# An antibody Fv against a plasmid stabilization protein

The surface covered by this antibody Fv spanned helices, strands and loops of a plasmid stabilization protein from Pseudomonadota. It mixed hydrophobic and aromatic side chains with several arginines.

Target sequence: MSAVHWTDEALACLEELHAHIGSVDPAAAARMIERLLARTRQLPDHPLSGRTVPDYRRADLRELLERPYRIIYRVSPGQIEIITIKHYRQRLPHQPEALARSTDAN

Starting Fv: VH: EVQLVQSGAEVKKPGESLKISCKGSGYTFTDYYIGWVRQMPGKGLEWMGDINPQSGSTYYSEKFKVQVTISADKSISTAYLQWSSLKASDTAMYYCARFLIRSYDENDYWGQGTLVTVSS VL: DIVMTQTPLSLSVTPGQPASISCRSSQSSEGFLGDDDYHWYLQKPGQSPQLLIYEVSERAEGVPDRFSGSGSGTDFTLKISRVEAEDVGVYYCMQEYWVYLTFGQGTKVEIK

Structure prediction before any mutation:
């Protein structure tokens, strides 16, 4: 059973999704956040259950799909790190190290 | 070899219930949303809603949210569109679809359509 | 409510001539986290809809390069550089906003 950790970037993505969607439909925003959190609950018992992220071709970088979002995570021994949440149509950075940016170029 | 196969044409009377189906094959059914699209005779396409077969979570177009129920049975890779009480205005072609996801697909997948006719 | 307005609603084209279809959204295209996008569909007579263009300008698999998409903001265009007989049908633009999908009313393309 692997421990799950959420990066600051991944948590910020949840907050931004909640604020953005919640400005239009607060109940829909809450349901989406719950679905994203629930989607990751399979990972402690099944860390390799997500597909590898095709953009990078790395066995340790995986994702779960929960439309319209991709939940991108990294697997290491005994640990799972939820790196970021991206819309399935967003371009991913060229370098996977840029996925978990702690600050945006605002 | 991704395929979406829908149930056959239906002829119904107003007030009757109906449940039509869309069976997915050639992929992991629970990894993708299934959407439903209505096309009234001689009219355009209208997105009705979709379902995540893994969780059962749904999103509906505002127009359809009280008119139909979308559900799925993941054990048989099948999504459903259901009316509790049909109206003549429900006469239409109904498509199911699996919409493109960047990085995985270069196309959509659509069912063949189910014609529903509601008349007295 | 998002409204997608297509112009023209009907188009009669001489084979080999260009065609252009416009689509306007009632809502801005710049969504949060990429939650807003635009697509084009073709429904040939008697067939299910088929994806033609996704993400404004990307051709779906198997779509000839005579089809091109462009646009920004709320205004989007599908162009066919040389219309062929197999191109007849109804063309729909579609906006994807977060989880919501909205089709335009359609443009019927016929050969003259």
């Amino acid at each position: 059973m692997s421990a799950v950790h959420w990066t600051d970037e991944a948590l910020a993505c949840l907050e931004e999704l909640h604020a953005h969607i919640g400005s239009v439909d607060p109940a829909a925003a809450a349901r989406m956040i719950e679905r994203l959190l629930a989607r990751t609950r399979q990972l402690p018992d099944h860390p390799l259950s997500g597909r590898t992220v095709p953009d990078y071709r790395r066995a340790d970088l995986r994702e779960l799909l929960e439309r319209p979002y991709r939940i991108i995570y990294r697997v290491s021994p005994g640990q799972i790190e939820i790196i970021t949440i991206k819309h399935y149509r967003q371009r991913l950075p060229h370098q996977p190290e840029a996925l978990a940016r702690s600050t945006d170029a605002n | 070899e991704v395929q979406l196969v829908q149930s056959g044409a239906e002829v119904k009377k107003p007030g009757e219930s109906l449940k039509i189906s869309c069976k997915g094959s050639g992929y992991t059914f629970t990894d993708y949303y299934i959407g439903w699209v209505r096309q009234m005779p001689g009219k355009g396409l209208e997105w009705m809603g979709d379902i995540n077969p893994q969780s059962g979570s749904t999103y509906y177009s505002e127009k359809f949210k009280v008119q139909v129920t979308i559900s799925a049975d993941k054990s048989i890779s099948t999504a459903y569109l259901q009316w509790s009480s049909l109206k003549a205005s429900d006469t239409a072609m109904y498509y199911c679809a699996r919409f493109l996801i960047r990085s995985y697909d270069e196309n959509d997948y659509w069912g063949q359509g189910t014609l529903v006719t509601v008349s007295s | 409510d998002i409204v997608m307005t297509q112009t023209p609603l009907s188009l009669s084209v001489t084979p080999g001539q260009p065609a252009s279809i416009s689509c306007r959204s009632s809502q801005s295209s710049e969504g949060f986290l990429g939650d807003d996008d635009y697509h084009w569909y073709l429904q040939k007579p008697g067939q299910s809809p088929q994806l033609l263009i996704y993400e404004v300008s990307e051709r779906a698999e198997g779509v000839p390069d005579r089809f091109s998409g462009s646009g920004s903001g709320t205004d989007f265009t599908l162009k066919i550089s040389r219309v062929e007989a197999e191109d007849v049908g109804v063309y729909y633009c579609m906006q994807e906003y977060w989880v919501y999908l909205t089709f335009g009313q359609g443009t019927k393309v016929e050969i003259k």

All structures were computed, and each outcome came from comparing predicted interfaces rather than from measurement. Every variant was judged against the incumbent, the best design up to that point. Binder residues carry a VH or VL label, and unlabelled residues belong to the target. Numbering runs sequentially along each chain and follows no antibody scheme.

## CDR-H2 and CDR-L3 near R35 and R67

VH Y59K was predicted to be unfavorable for binding. The CDR-H2 tyrosine had rested against M32 and R35 and hydrogen-bonded to R35, whereas the lysine variant could not be placed reliably. Replacing a ring with a positive charge beside an arginine probably traded packing for repulsion.

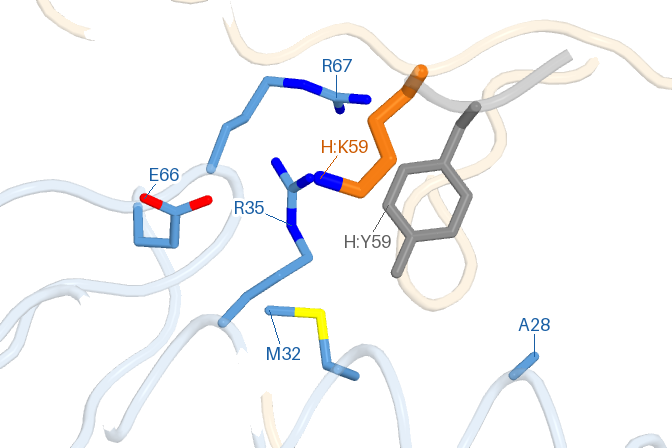
VH Y59K, with the old side chain in gray, the new one in orange and target residues including M32 and R35 in blue. Dashes in these pictures mark polar contacts in a single prediction; only those that persist from model to model count as bonds in the text.

In terms of predicted binding, VL V99W was a step backward from the incumbent. This CDR-L3 valine had hydrogen-bonded to R67 through its backbone. The tryptophan variant gave no dependable pose, so crowding by the much larger ring was only a possible explanation.

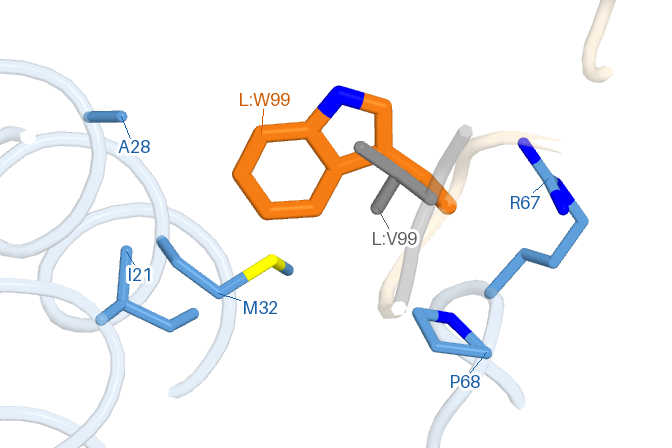
VL V99W near M32, R67 and P68.

VH Y59F was expected to leave binding about as it was. Phenylalanine gave up the hydrogen bond to R35 but still lay against M32 and R35, suggesting that the ring mattered more than the hydroxyl. The starting design remained the incumbent.

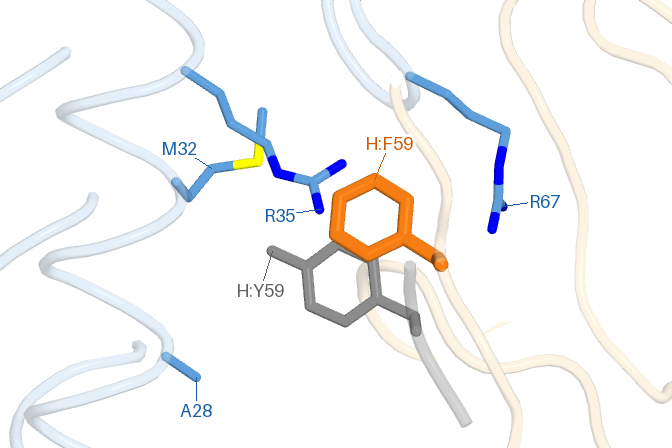
VH Y59F beside M32 and R35.

## The light-chain loops at H87 to Q90 and R67

VL G34Y was modelled as strongly favorable for binding. Glycine in this CDR-L1 position had offered only a backbone hydrogen bond to H87. Tyrosine kept it, added another to R89, and settled against H87, R89 and Q90, plausibly covering surface that glycine left bare. Elsewhere, VH Q54 gained hydrogen bonds to Q42 and the S49 backbone, while VH S103 lost its bond to R70. This variant became the incumbent.

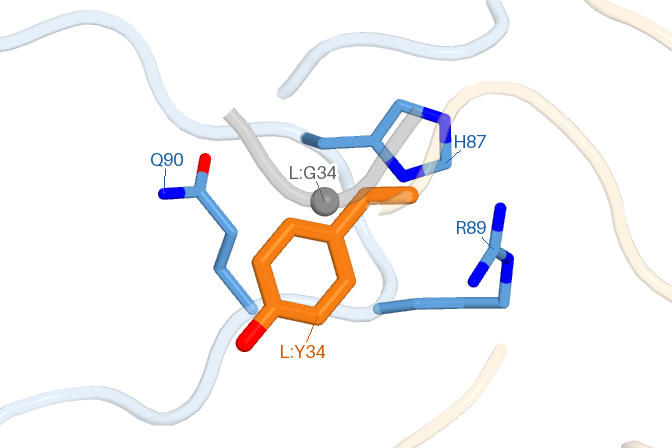
VL G34Y with H87, R89 and Q90.

For computed binding, VL V99P was a large step backward. Valine's backbone had bonded to R67, but the proline variant had no trustworthy placement. Proline restricts backbone geometry and may have distorted CDR-L3.

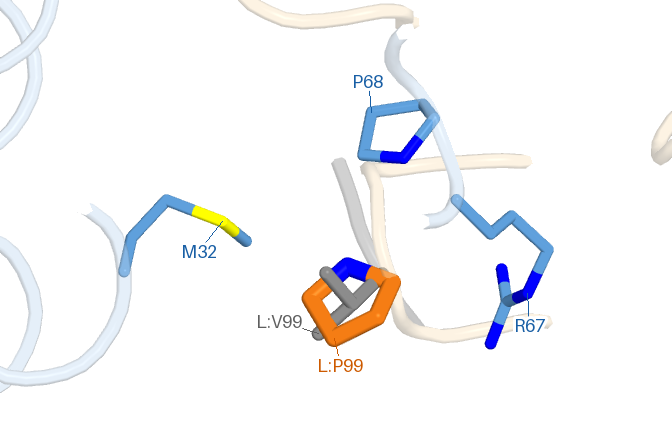
VL V99P laid onto the earlier design's pose, near M32, R67 and P68.

VL L101F was expected to improve binding. Leucine in CDR-L3 had only grazed R67, whereas phenylalanine packed against it, and VL F32 gained contact with I21. An aromatic face suits arginine's flat, positively charged end, which may explain the gain. The swap was carried forward alongside VL G34Y.

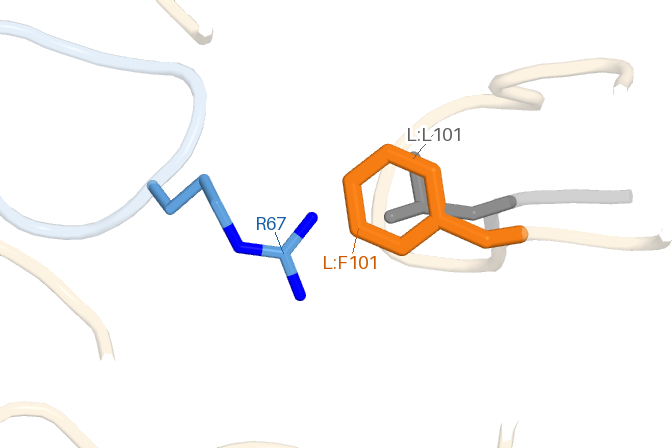
VL L101F beside R67.

## CDR-H1 and CDR-H2 at R39 and L65

VH F29S was predicted to favor binding. Neither side chain held a steady contact with the target, so the effect was presumably indirect, perhaps through a reshaped CDR-H1. Nearby VH D31 stopped packing against R51, formed a salt bridge with R39, and met L65 through packing and a hydrogen bond to its backbone. Hydrogen bonds from VH N52 to the L65 backbone and VH Y104 to R51 disappeared. The serine joined the incumbent.

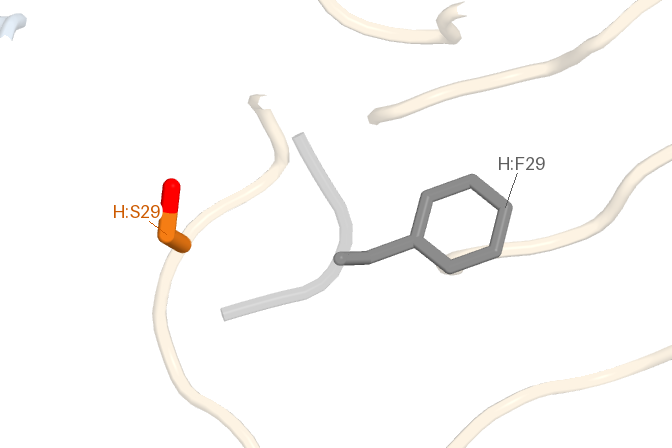
VH F29S, with the old binder laid onto the new pose and no target residue close enough to draw.

In modelled binding, VH N52E fell far behind the incumbent. The CDR-H2 asparagine had just brushed R39 and L65, while glutamate formed a salt bridge with R39. VH Y33 and VH Y104 also gained interactions, so the contacts did not explain the loss. One possibility was that the site accommodated a longer, charged side chain poorly.

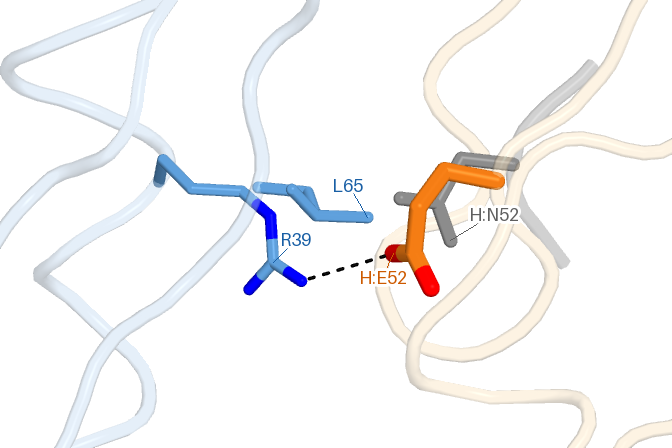
VH N52E beside R39 and L65.

## CDR-L3 and the patch around I21

VL W98L was expected to weaken binding greatly. Tryptophan had spanned I21, A28, M32 and P68 and hydrogen-bonded to Y69, but leucine retained only I21. VH D31 also shifted from R39 and L65 back to R51. Hydrophobic character alone seemed insufficient here, since leucine lacks both the breadth and the hydrogen-bond donor of the indole ring.

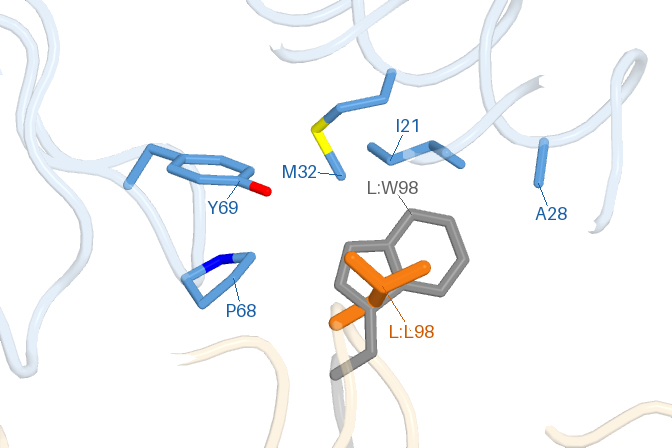
VL W98L among I21, A28, M32, P68 and Y69.

## Along CDR-H3 and CDR-H2

VH Y104E was computed to be neutral for binding. In the incumbent, this CDR-H3 tyrosine no longer had a steady partner. Glutamate reached P54 but sat near the negative charge of D55, and VL E96 gained a hydrogen bond to Y88. The new contacts and the repulsion may have offset each other, and the swap was not kept.

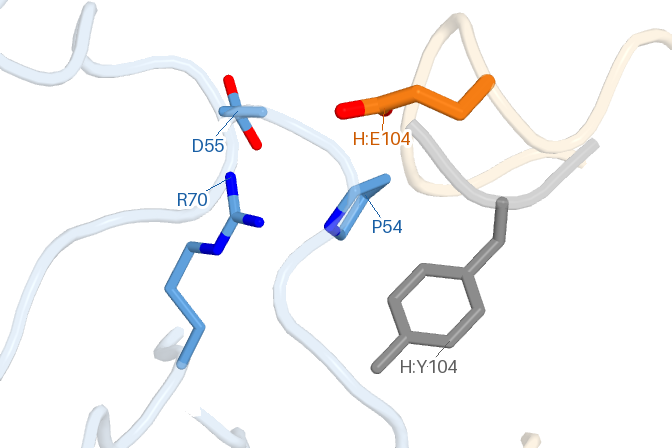
VH Y104E near P54, D55 and R70, with the old binder laid onto the new pose.

In terms of predicted binding, VH T58G was neither a gain nor a loss. This CDR-H2 position bonded to R35 through its backbone, which glycine also did, so the side chain appeared dispensable. Elsewhere, VH Y104 gained a hydrogen bond to E63 and VH Y59 lost one to E66. Threonine stayed.

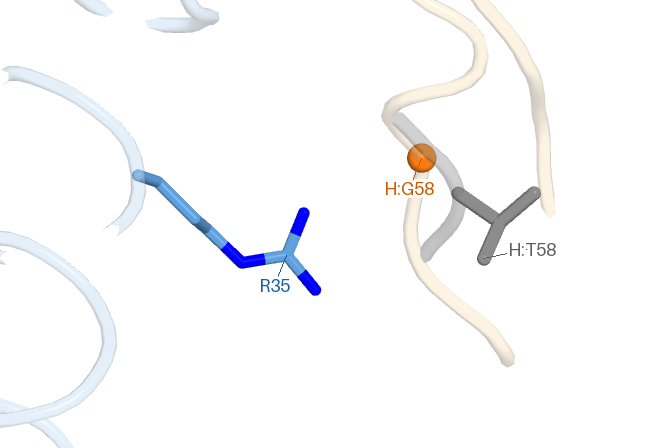
VH T58G beside R35.

VH R102G was expected to leave binding essentially unchanged. The CDR-H3 arginine had pressed against R89 despite their like charges, while glycine made a backbone hydrogen bond to Y88. Among other shifts, VH I101 lost its packing with Y88. Removing contact and repulsion together plausibly came out even, and the incumbent stood.

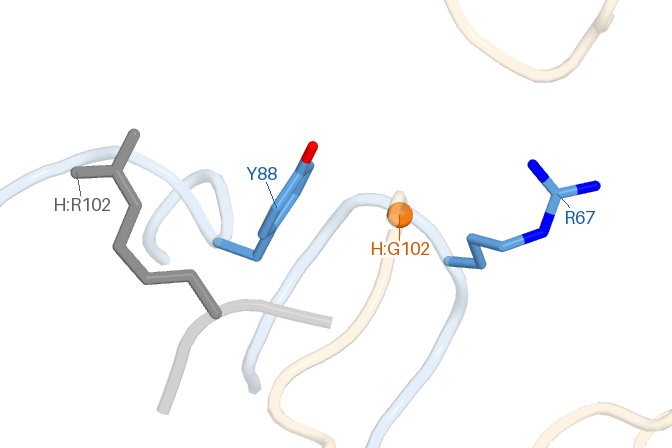
VH R102G near R67 and Y88, with the old binder laid onto the new pose.

VH S103P was modelled as neutral for binding. Serine had lacked a lasting contact, whereas proline lay against R70 and Y88 and formed a backbone hydrogen bond to R51. Gains elsewhere included a salt bridge from VL E55 to R89. Why these additions brought no benefit was unclear, and the swap was set aside.

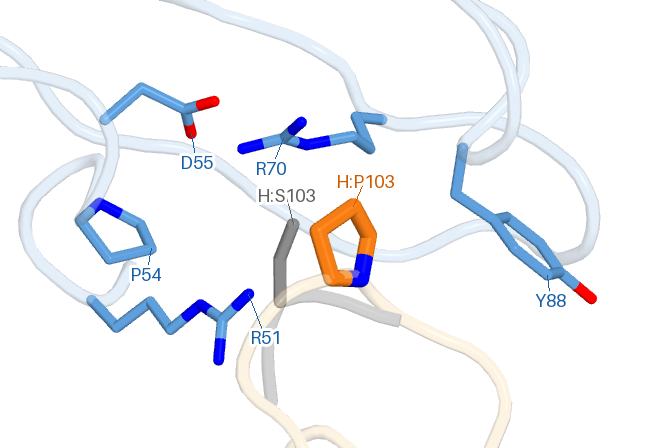
VH S103P with R51, R70 and Y88.

For predicted binding, VH N52L was a step down from the incumbent. Like asparagine, leucine only skimmed R39 and L65, but VH Q54 lost its hydrogen bonds to R39 and Q42, and VH D31 lost its packing with L65. Together with the glutamate result, this suggested a preference for a compact, neutral, polar residue.

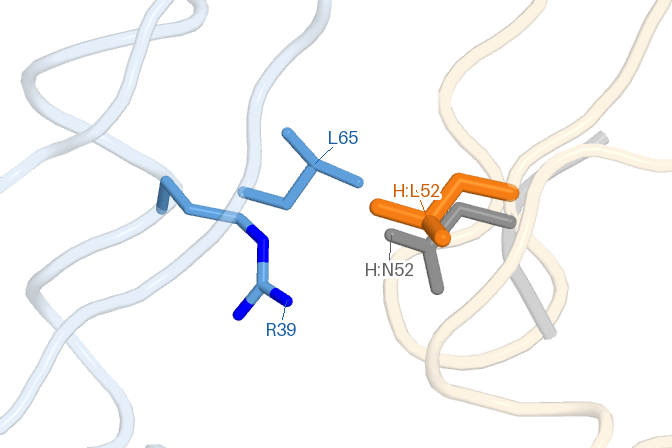
VH N52L beside R39 and L65.

VH Y104M was expected to make little difference to binding. The flexible methionine reached R51 and L65 where tyrosine had no steady contact, but it was not adopted. With aromatic, acidic and nonpolar side chains ranking alike, this position appeared to contribute little.

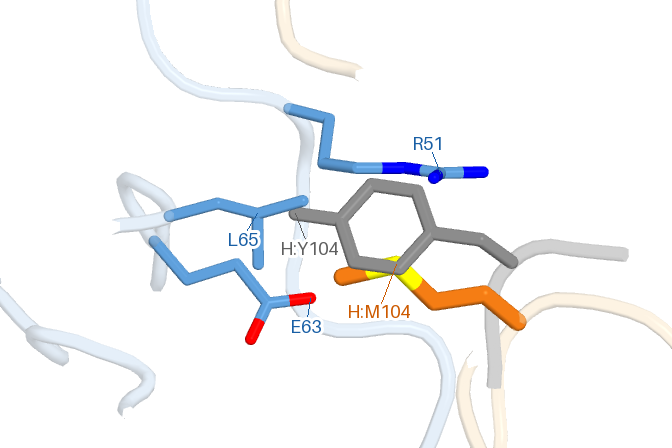
VH Y104M near R51, E63 and L65.

VH R102T was predicted to be unfavorable for binding. Threonine exchanged arginine's contact with R89 for a hydrogen bond to R51, and VL Y34 lost its backbone bond to H87. Since glycine had been tolerated, losing arginine was unlikely to be the whole cause. Threonine's branching next to the backbone may have constrained the loop.

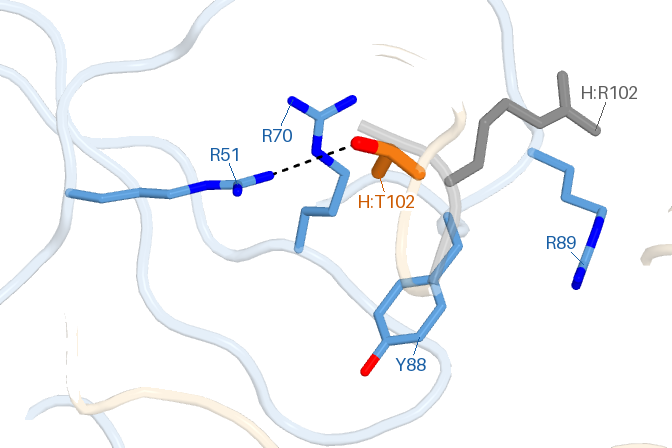
VH R102T with R51, Y88 and R89.

## The light-chain loops at R67 and the H20 helix

In computed binding, VL V99P, now made on the updated incumbent, was again a large step backward. This time a pose emerged, and it preserved the backbone hydrogen bond to R67. Although some other bonds appeared, VH S57 lost its hydrogen bonds to R35 and E66, and VH Q54 lost its bond to Q42. Proline's rigidity may therefore have disturbed the wider fit.

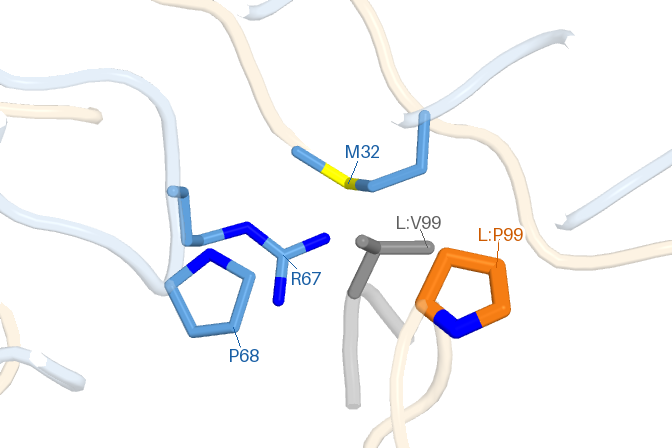
VL V99P near M32, R67 and P68.

VL F32Q was expected to weaken binding sharply. The CDR-L1 phenylalanine had covered H20, I21 and V24 on one face of a helix, while glutamine made only a backbone hydrogen bond to H20. VL L33 picked up packing with H20, but VL Y34 lost its backbone bond to H87. A polar amide was apparently a poor match for this largely nonpolar patch.

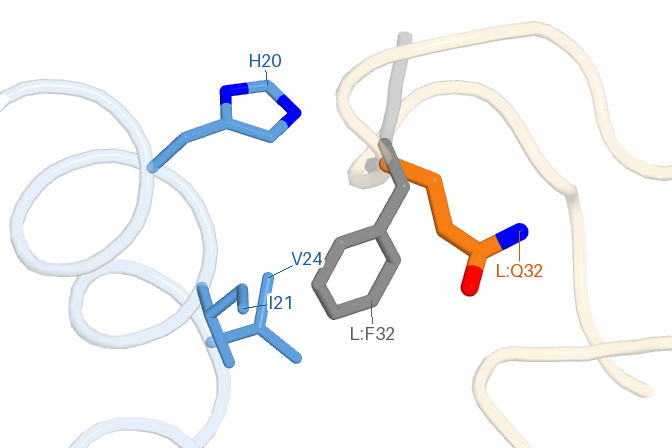
VL F32Q beside H20, I21 and V24.

## The whole interface

The best design combined VL G34Y, VL L101F and VH F29S. It ranked far above the start in predicted binding, and its interface was modelled with confidence.

Final Fv: VH: EVQLVQSGAEVKKPGESLKISCKGSGYTSTDYYIGWVRQMPGKGLEWMGDINPQSGSTYYSEKFKVQVTISADKSISTAYLQWSSLKASDTAMYYCARFLIRSYDENDYWGQGTLVTVSS VL: DIVMTQTPLSLSVTPGQPASISCRSSQSSEGFLYDDDYHWYLQKPGQSPQLLIYEVSERAEGVPDRFSGSGSGTDFTLKISRVEAEDVGVYYCMQEYWVYFTFGQGTKVEIK

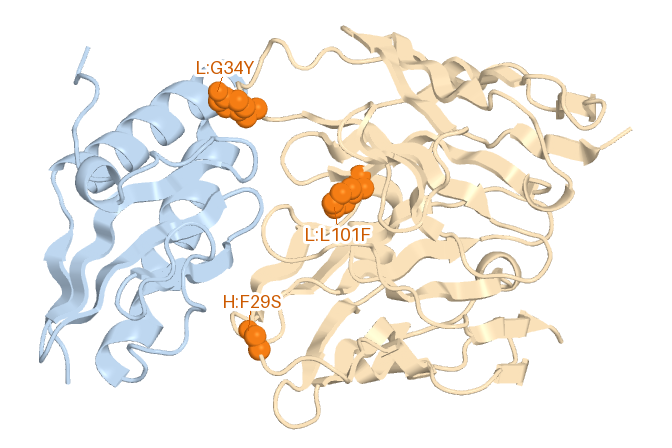
The final complex, with the target in pale blue, the binder in pale orange and side chains that differ from the start as orange spheres.

Against this target, the predictions favored aromatic side chains at the main contacts: VL W98 across the patch from I21 to P68, VL F32 on the H20 helix, VL Y34 against H87, R89 and Q90, and VL F101 against R67. At VH position 59, tyrosine and phenylalanine served about equally beside R35. The predictions also preferred small polar residues at two sites with little direct contact, VH S29 and VH N52, possibly because they helped position their neighbours.

VH positions 58, 103 and 104 tolerated the swaps tried without benefiting, and VH position 102 accepted glycine but not threonine. The predictions argued against replacing the aromatic contacts with nonaromatic side chains, putting proline or tryptophan at VL position 99, and putting glutamate or leucine at VH position 52, even when a new salt bridge came with the swap.